The starting design is a 65-residue minibinder that lays two helices and an N-terminal loop against its target, a STAS/SEC14 domain-containing protein.

Target: MYTKTKLSFCTLLISGNILIAEIDEGVTLNKALSDAIIYFASLAFKGMPFVYITNRIHSYSVDTIVYKDVSQVKTLQGFAVVSQTQSGRNAEIERLFLNKPFEIFTDIEEAKTWALKLIKENSNHKL

Starting binder: NEEVVYDEDQLKKLTKAMKKLAAKYEKDGLDAEYALSLFKEVKTAFKKQLKKQKKKKAKKKKKKQ

The binder's first helix follows the target helix that runs from K31 to F45. Its second helix covers target A32, A36 and F40 and reaches the neighbouring strand at T5, while its N-terminal loop meets target I14 and K46. All structures and outcomes here are computed, and none has been checked by experiment.

## Round 1: Position 42

With V42→I in the second helix, the modelled interface deteriorates. Both side chains rest against target A36 and F40, but hydrogen bonds to target G16 and T5 disappear elsewhere. The extra carbon may crowd a site that valine already fills.

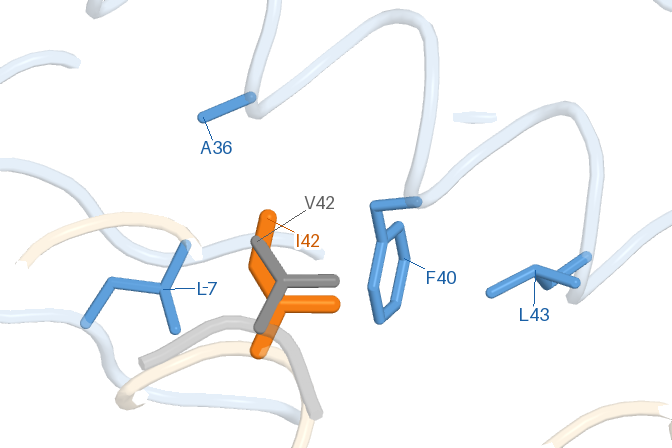
V42→I beside target L7, A36, F40 and L43, with the old side chain gray, the new one orange and target residues blue. Only one of the repeated predictions is pictured each time, with dashes for its possible hydrogen bonds; some don't hold up in repeat predictions, and the text doesn't count them.

## Round 2: Positions 4 and 34

V4→H/Y34→F leaves predicted binding about the same, so the starting design stays. Histidine gives up the loop's nonpolar contact with target I14 and A44, while phenylalanine in the second helix reaches target L33 as well as A32. Loss and gain may cancel.

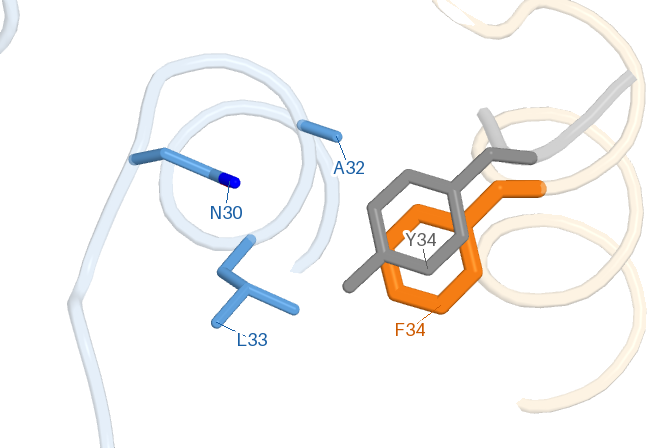
Y34→F with target N30, A32 and L33.

## Round 3: Position 46

F46→Y, in the second helix, is predicted to improve binding and gives the current lead. Phenylalanine lies against target L43, whereas tyrosine has no consistent partner, so the contacts do not explain the gain.

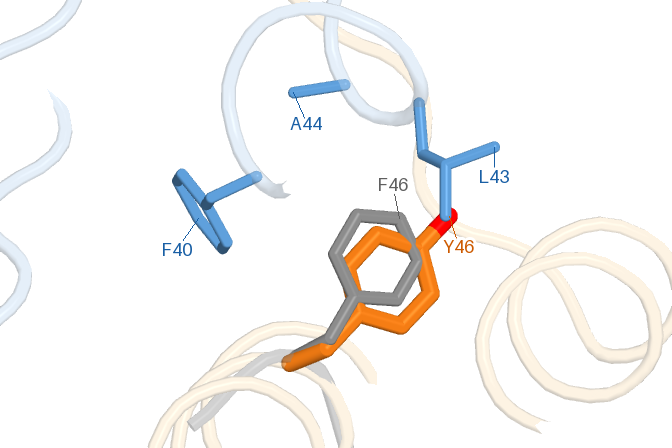
F46→Y with target F40, L43 and A44.

## Round 4: Positions 18 and 25

The first-helix swaps M18→Y/Y25→T are predicted to impair binding and are dropped. Binder Y25 covers target K31 and A32 and hydrogen-bonds to D35 and the A32 backbone, all of which the short threonine loses. Position 18 trades contact with target Y39 for a hydrogen bond to D35, and the binder shifts, breaking its salt bridge to target K46. Losing the Y25 anchor is a plausible cause, though neither swap is tested alone.

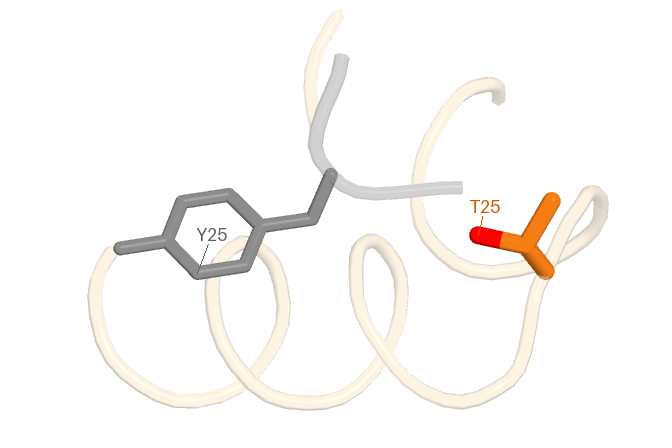
Y25→T, with the old binder laid onto the new pose and no target residue near enough to draw.

## Round 5: Position 17

A17→L makes little difference to the modelled interface and is not kept. Leucine reaches from the first helix to target Y39, which also gains binder L21 but loses M18, suggesting that contact is merely redistributed around the ring.

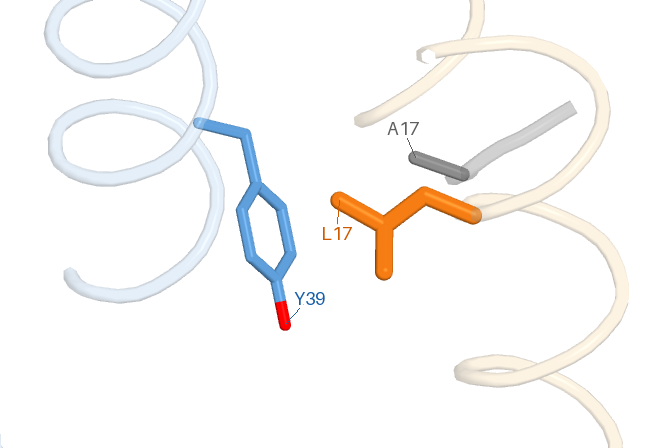
A17→L with target Y39.

## Round 6: Positions 4 and 10

Predicted binding holds level under V4→I/Q10→A, and the current lead stands. In the loop, isoleucine adds target F45 to I14 and A44. In the first helix, alanine touches target K46 as glutamine does, so that contact seems not to need a long side chain.

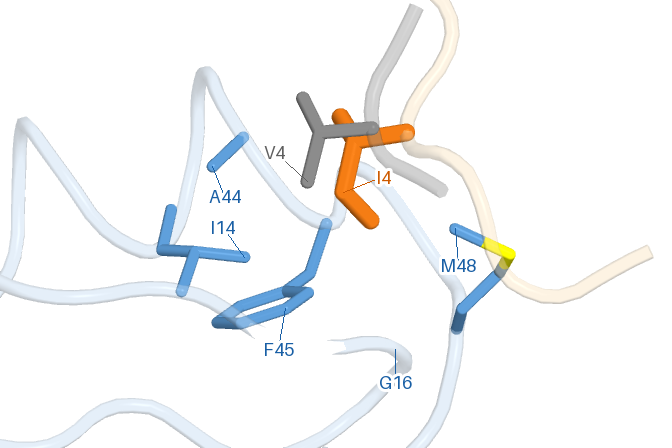
V4→I with target I14, A44 and F45.

## Round 7: Position 14

The modelled interface improves with L14→G, which is carried forward. This first-helix position keeps its backbone hydrogen bond to target Y39 but sheds leucine's contacts with Y39 and L43. Glycine usually destabilises helices, and no new contact accounts for the result, although removing bulk may give the target ring room to settle.

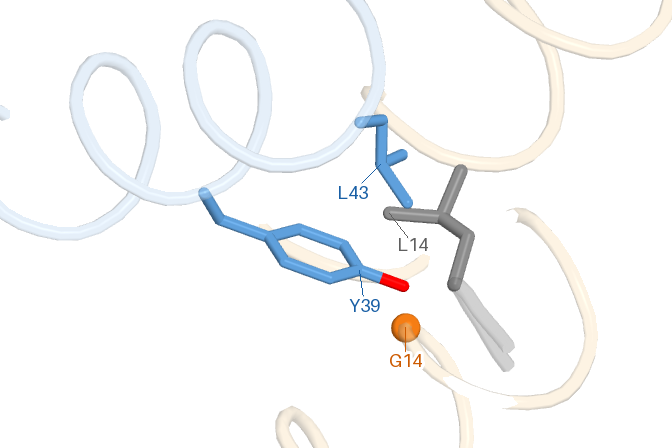
L14→G with target Y39 and L43.

## Round 8: Position 2

E2→N has no appreciable effect on predicted binding and is set aside. Near the binder's N-terminus, glutamate only grazes target G16 and N17, and asparagine is similarly loose beside G16.

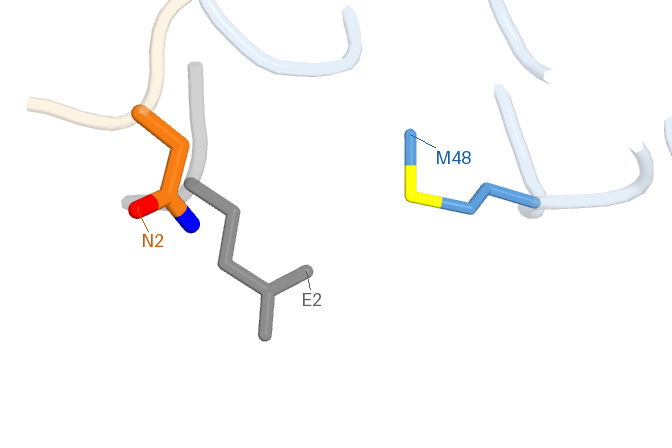
E2→N with target M48.

## Round 9: Position 7

With D7→T, the modelled interface deteriorates sharply, and aspartate stays. This loop residue forms a salt bridge with target K46, while the neutral threonine finds no lasting contact. The charge pair probably helps hold the loop against the target.

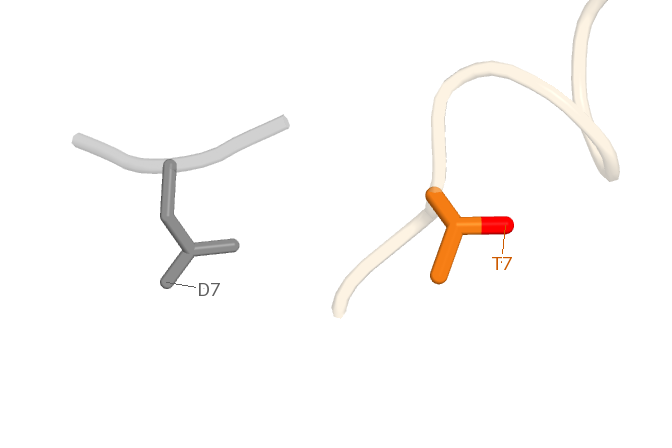
D7→T, with the old binder laid onto the new pose and no target residue near enough to draw.

## Round 10: Position 4

V4→I, now alone, leaves the modelled interface much as it is. Valine in the current lead already meets target I14, A44 and F45, and isoleucine finds the same partners. Either branched side chain appears adequate, and valine remains.

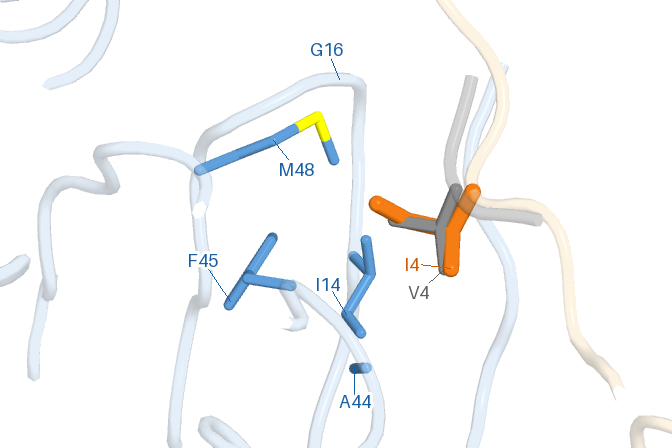
V4→I beside target I14, A44 and F45.

## Round 11: Positions 17 and 43

A17→L/K43→L is predicted to improve binding, and both swaps join the current lead. Alanine has no stable contact and lysine only brushes target Y39, whereas the leucines press against that ring from both helices. Since A17→L alone is neutral in round 5, binder L43 or the pairing may be responsible, but position 14 has also changed since then.

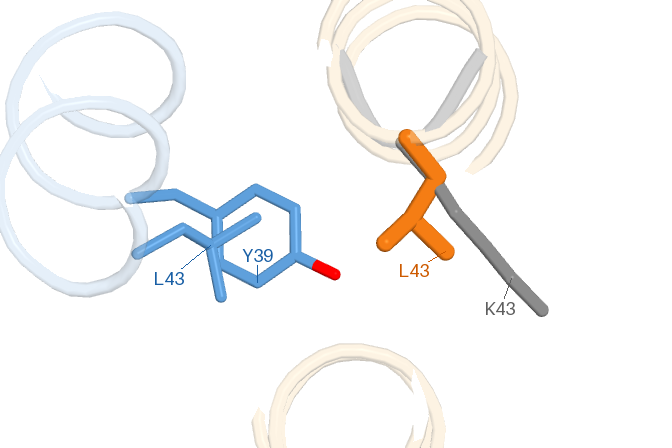
Binder K43→L with target Y39 and L43.

## Round 12: Position 5

V5→D is about neutral for predicted binding and is not adopted. The loop keeps its backbone hydrogen bond to target K46 and adds a salt bridge, while binder Q10 loses its hydrogen bond to the target L43 backbone. With binder D7 already paired to K46, another acid may offer little.

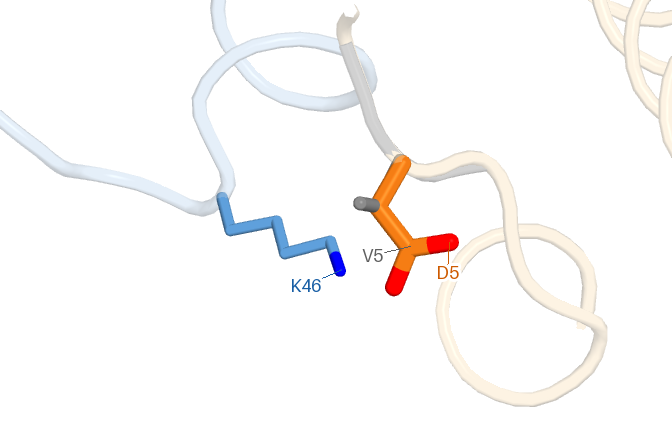
V5→D with target K46.

## Round 13: Position 2

On the current lead, E2→N again leaves predicted binding essentially unchanged, and glutamate stays. Glutamate has no regular partner, while asparagine makes a main-chain hydrogen bond to the target G16 backbone. A bond so near a flexible chain end may be worth little.

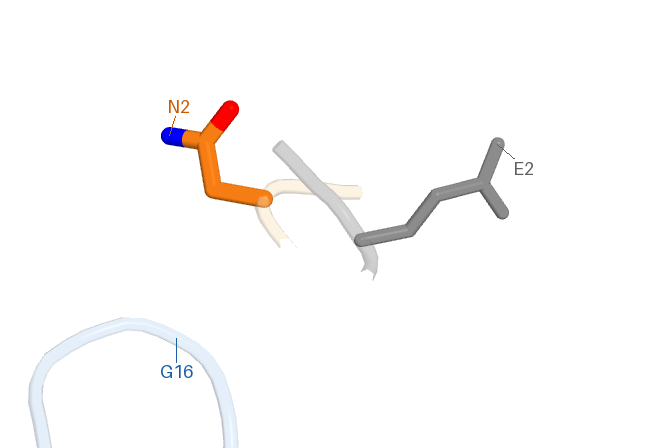
E2→N with target G16, the old binder laid onto the new pose.

## Round 14: Position 38

The modelled interface neither improves nor deteriorates with L38→V, so leucine is retained. The smaller residue keeps target L33 and exchanges A32 for A36. This second-helix site seems to accept either aliphatic side chain.

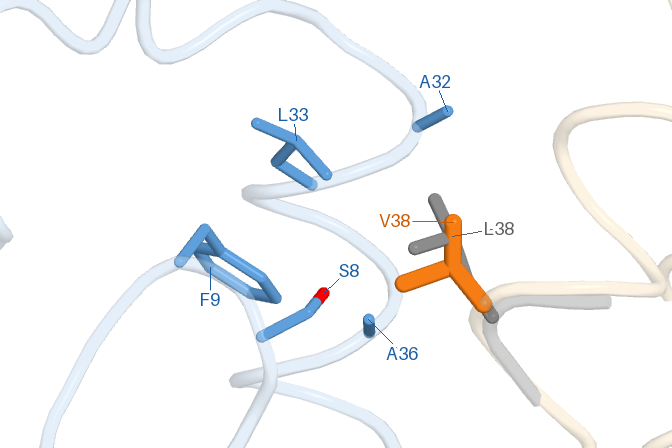
L38→V with target F9, A32, L33 and A36.

## Round 15: Positions 10, 15 and 49

Together, Q10→S/T15→V/Q49→L improve the modelled interface and are carried forward. In the first helix, serine gives up glutamine's hydrogen bond to the target L43 backbone and most of its contact with K46, while position 15 stays at the fringe of target Y39. In the second, position 49 exchanges hydrogen bonds to target T5 and the K4 backbone for nonpolar contact with T5 and F40, and binder A45 also meets T5. Better hydrophobic cover is a reasonable explanation, but no swap is isolated.

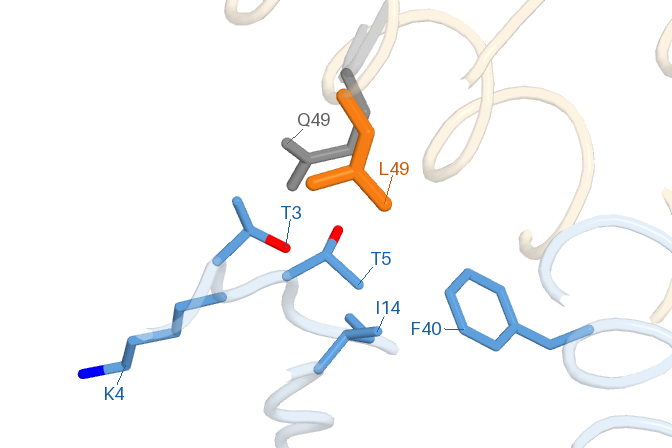
Q49→L with target K4, T5, I14 and F40.

## Round 16: Position 18

M18→K scarcely alters predicted binding and is not kept. Methionine in the first helix leans on target Y39, whereas lysine only skims it. The other binder residues around the ring may make this contact dispensable.

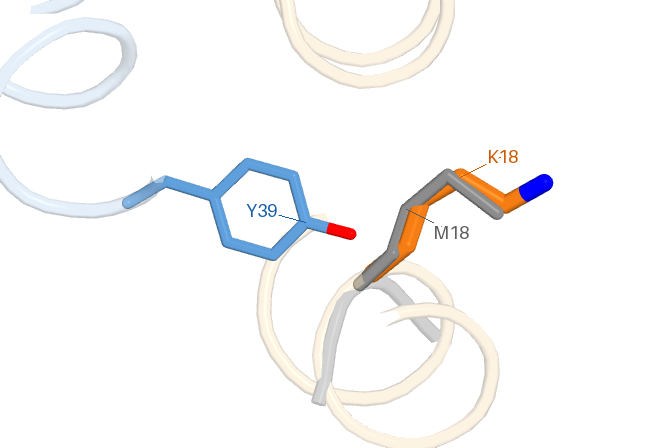
M18→K with target Y39.

## Round 17: Position 49

L49→P is predicted to impair binding severely and is discarded. Contact with target T5 and F40 vanishes, and the binder's loop loses its hold on target T3, A44 and F45. Proline cannot donate a helical backbone hydrogen bond, so it probably distorts the second helix as well as removing leucine's bulk.

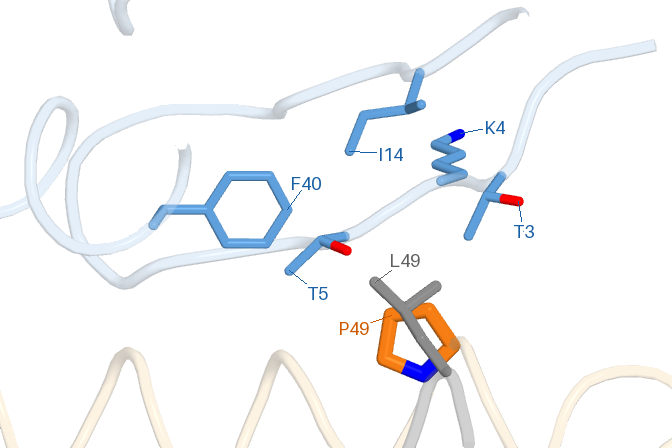
L49→P with target T3, T5, I14 and F40.

## The resulting design

The best design is the one from round 15, carrying Q10→S/L14→G/T15→V/A17→L/K43→L/F46→Y/Q49→L. Its modelled interface is greatly improved over the start and is predicted with confidence.

Final binder: NEEVVYDEDSLKKGVKLMKKLAAKYEKDGLDAEYALSLFKEVLTAYKKLLKKQKKKKAKKKKKKQ

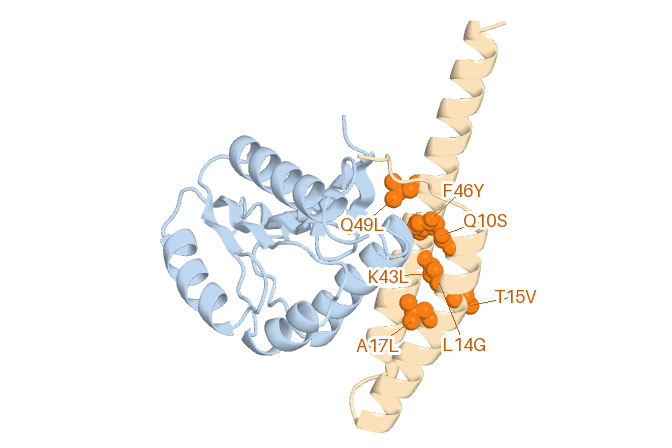
The whole final complex, with the target pale blue, the binder pale orange and side chains that differ from the start as orange spheres.

The predictions favor a nonpolar surround for target Y39, supplied by binder L17, L21, F39, V42 and L43, with glycine preferred to leucine at position 14. Along the second helix they favor an aliphatic residue at 38, valine over isoleucine at 42, tyrosine at 46, which touches target L43 in the final model, and leucine at 49 against target T5 and F40. The leucines at 17, 43 and 49 improve the design only as parts of combined swaps.

The polar anchors to preserve are binder D7, paired with target K46, and probably Y25, hydrogen-bonded to target D35. In the loop, valine or isoleucine at 4 covers the target's I14 patch, while extra polar contacts at 2 and 5 bring no predicted benefit. The changes to avoid are removing the acid at 7, placing proline at 49, and shrinking Y25 while enlarging M18.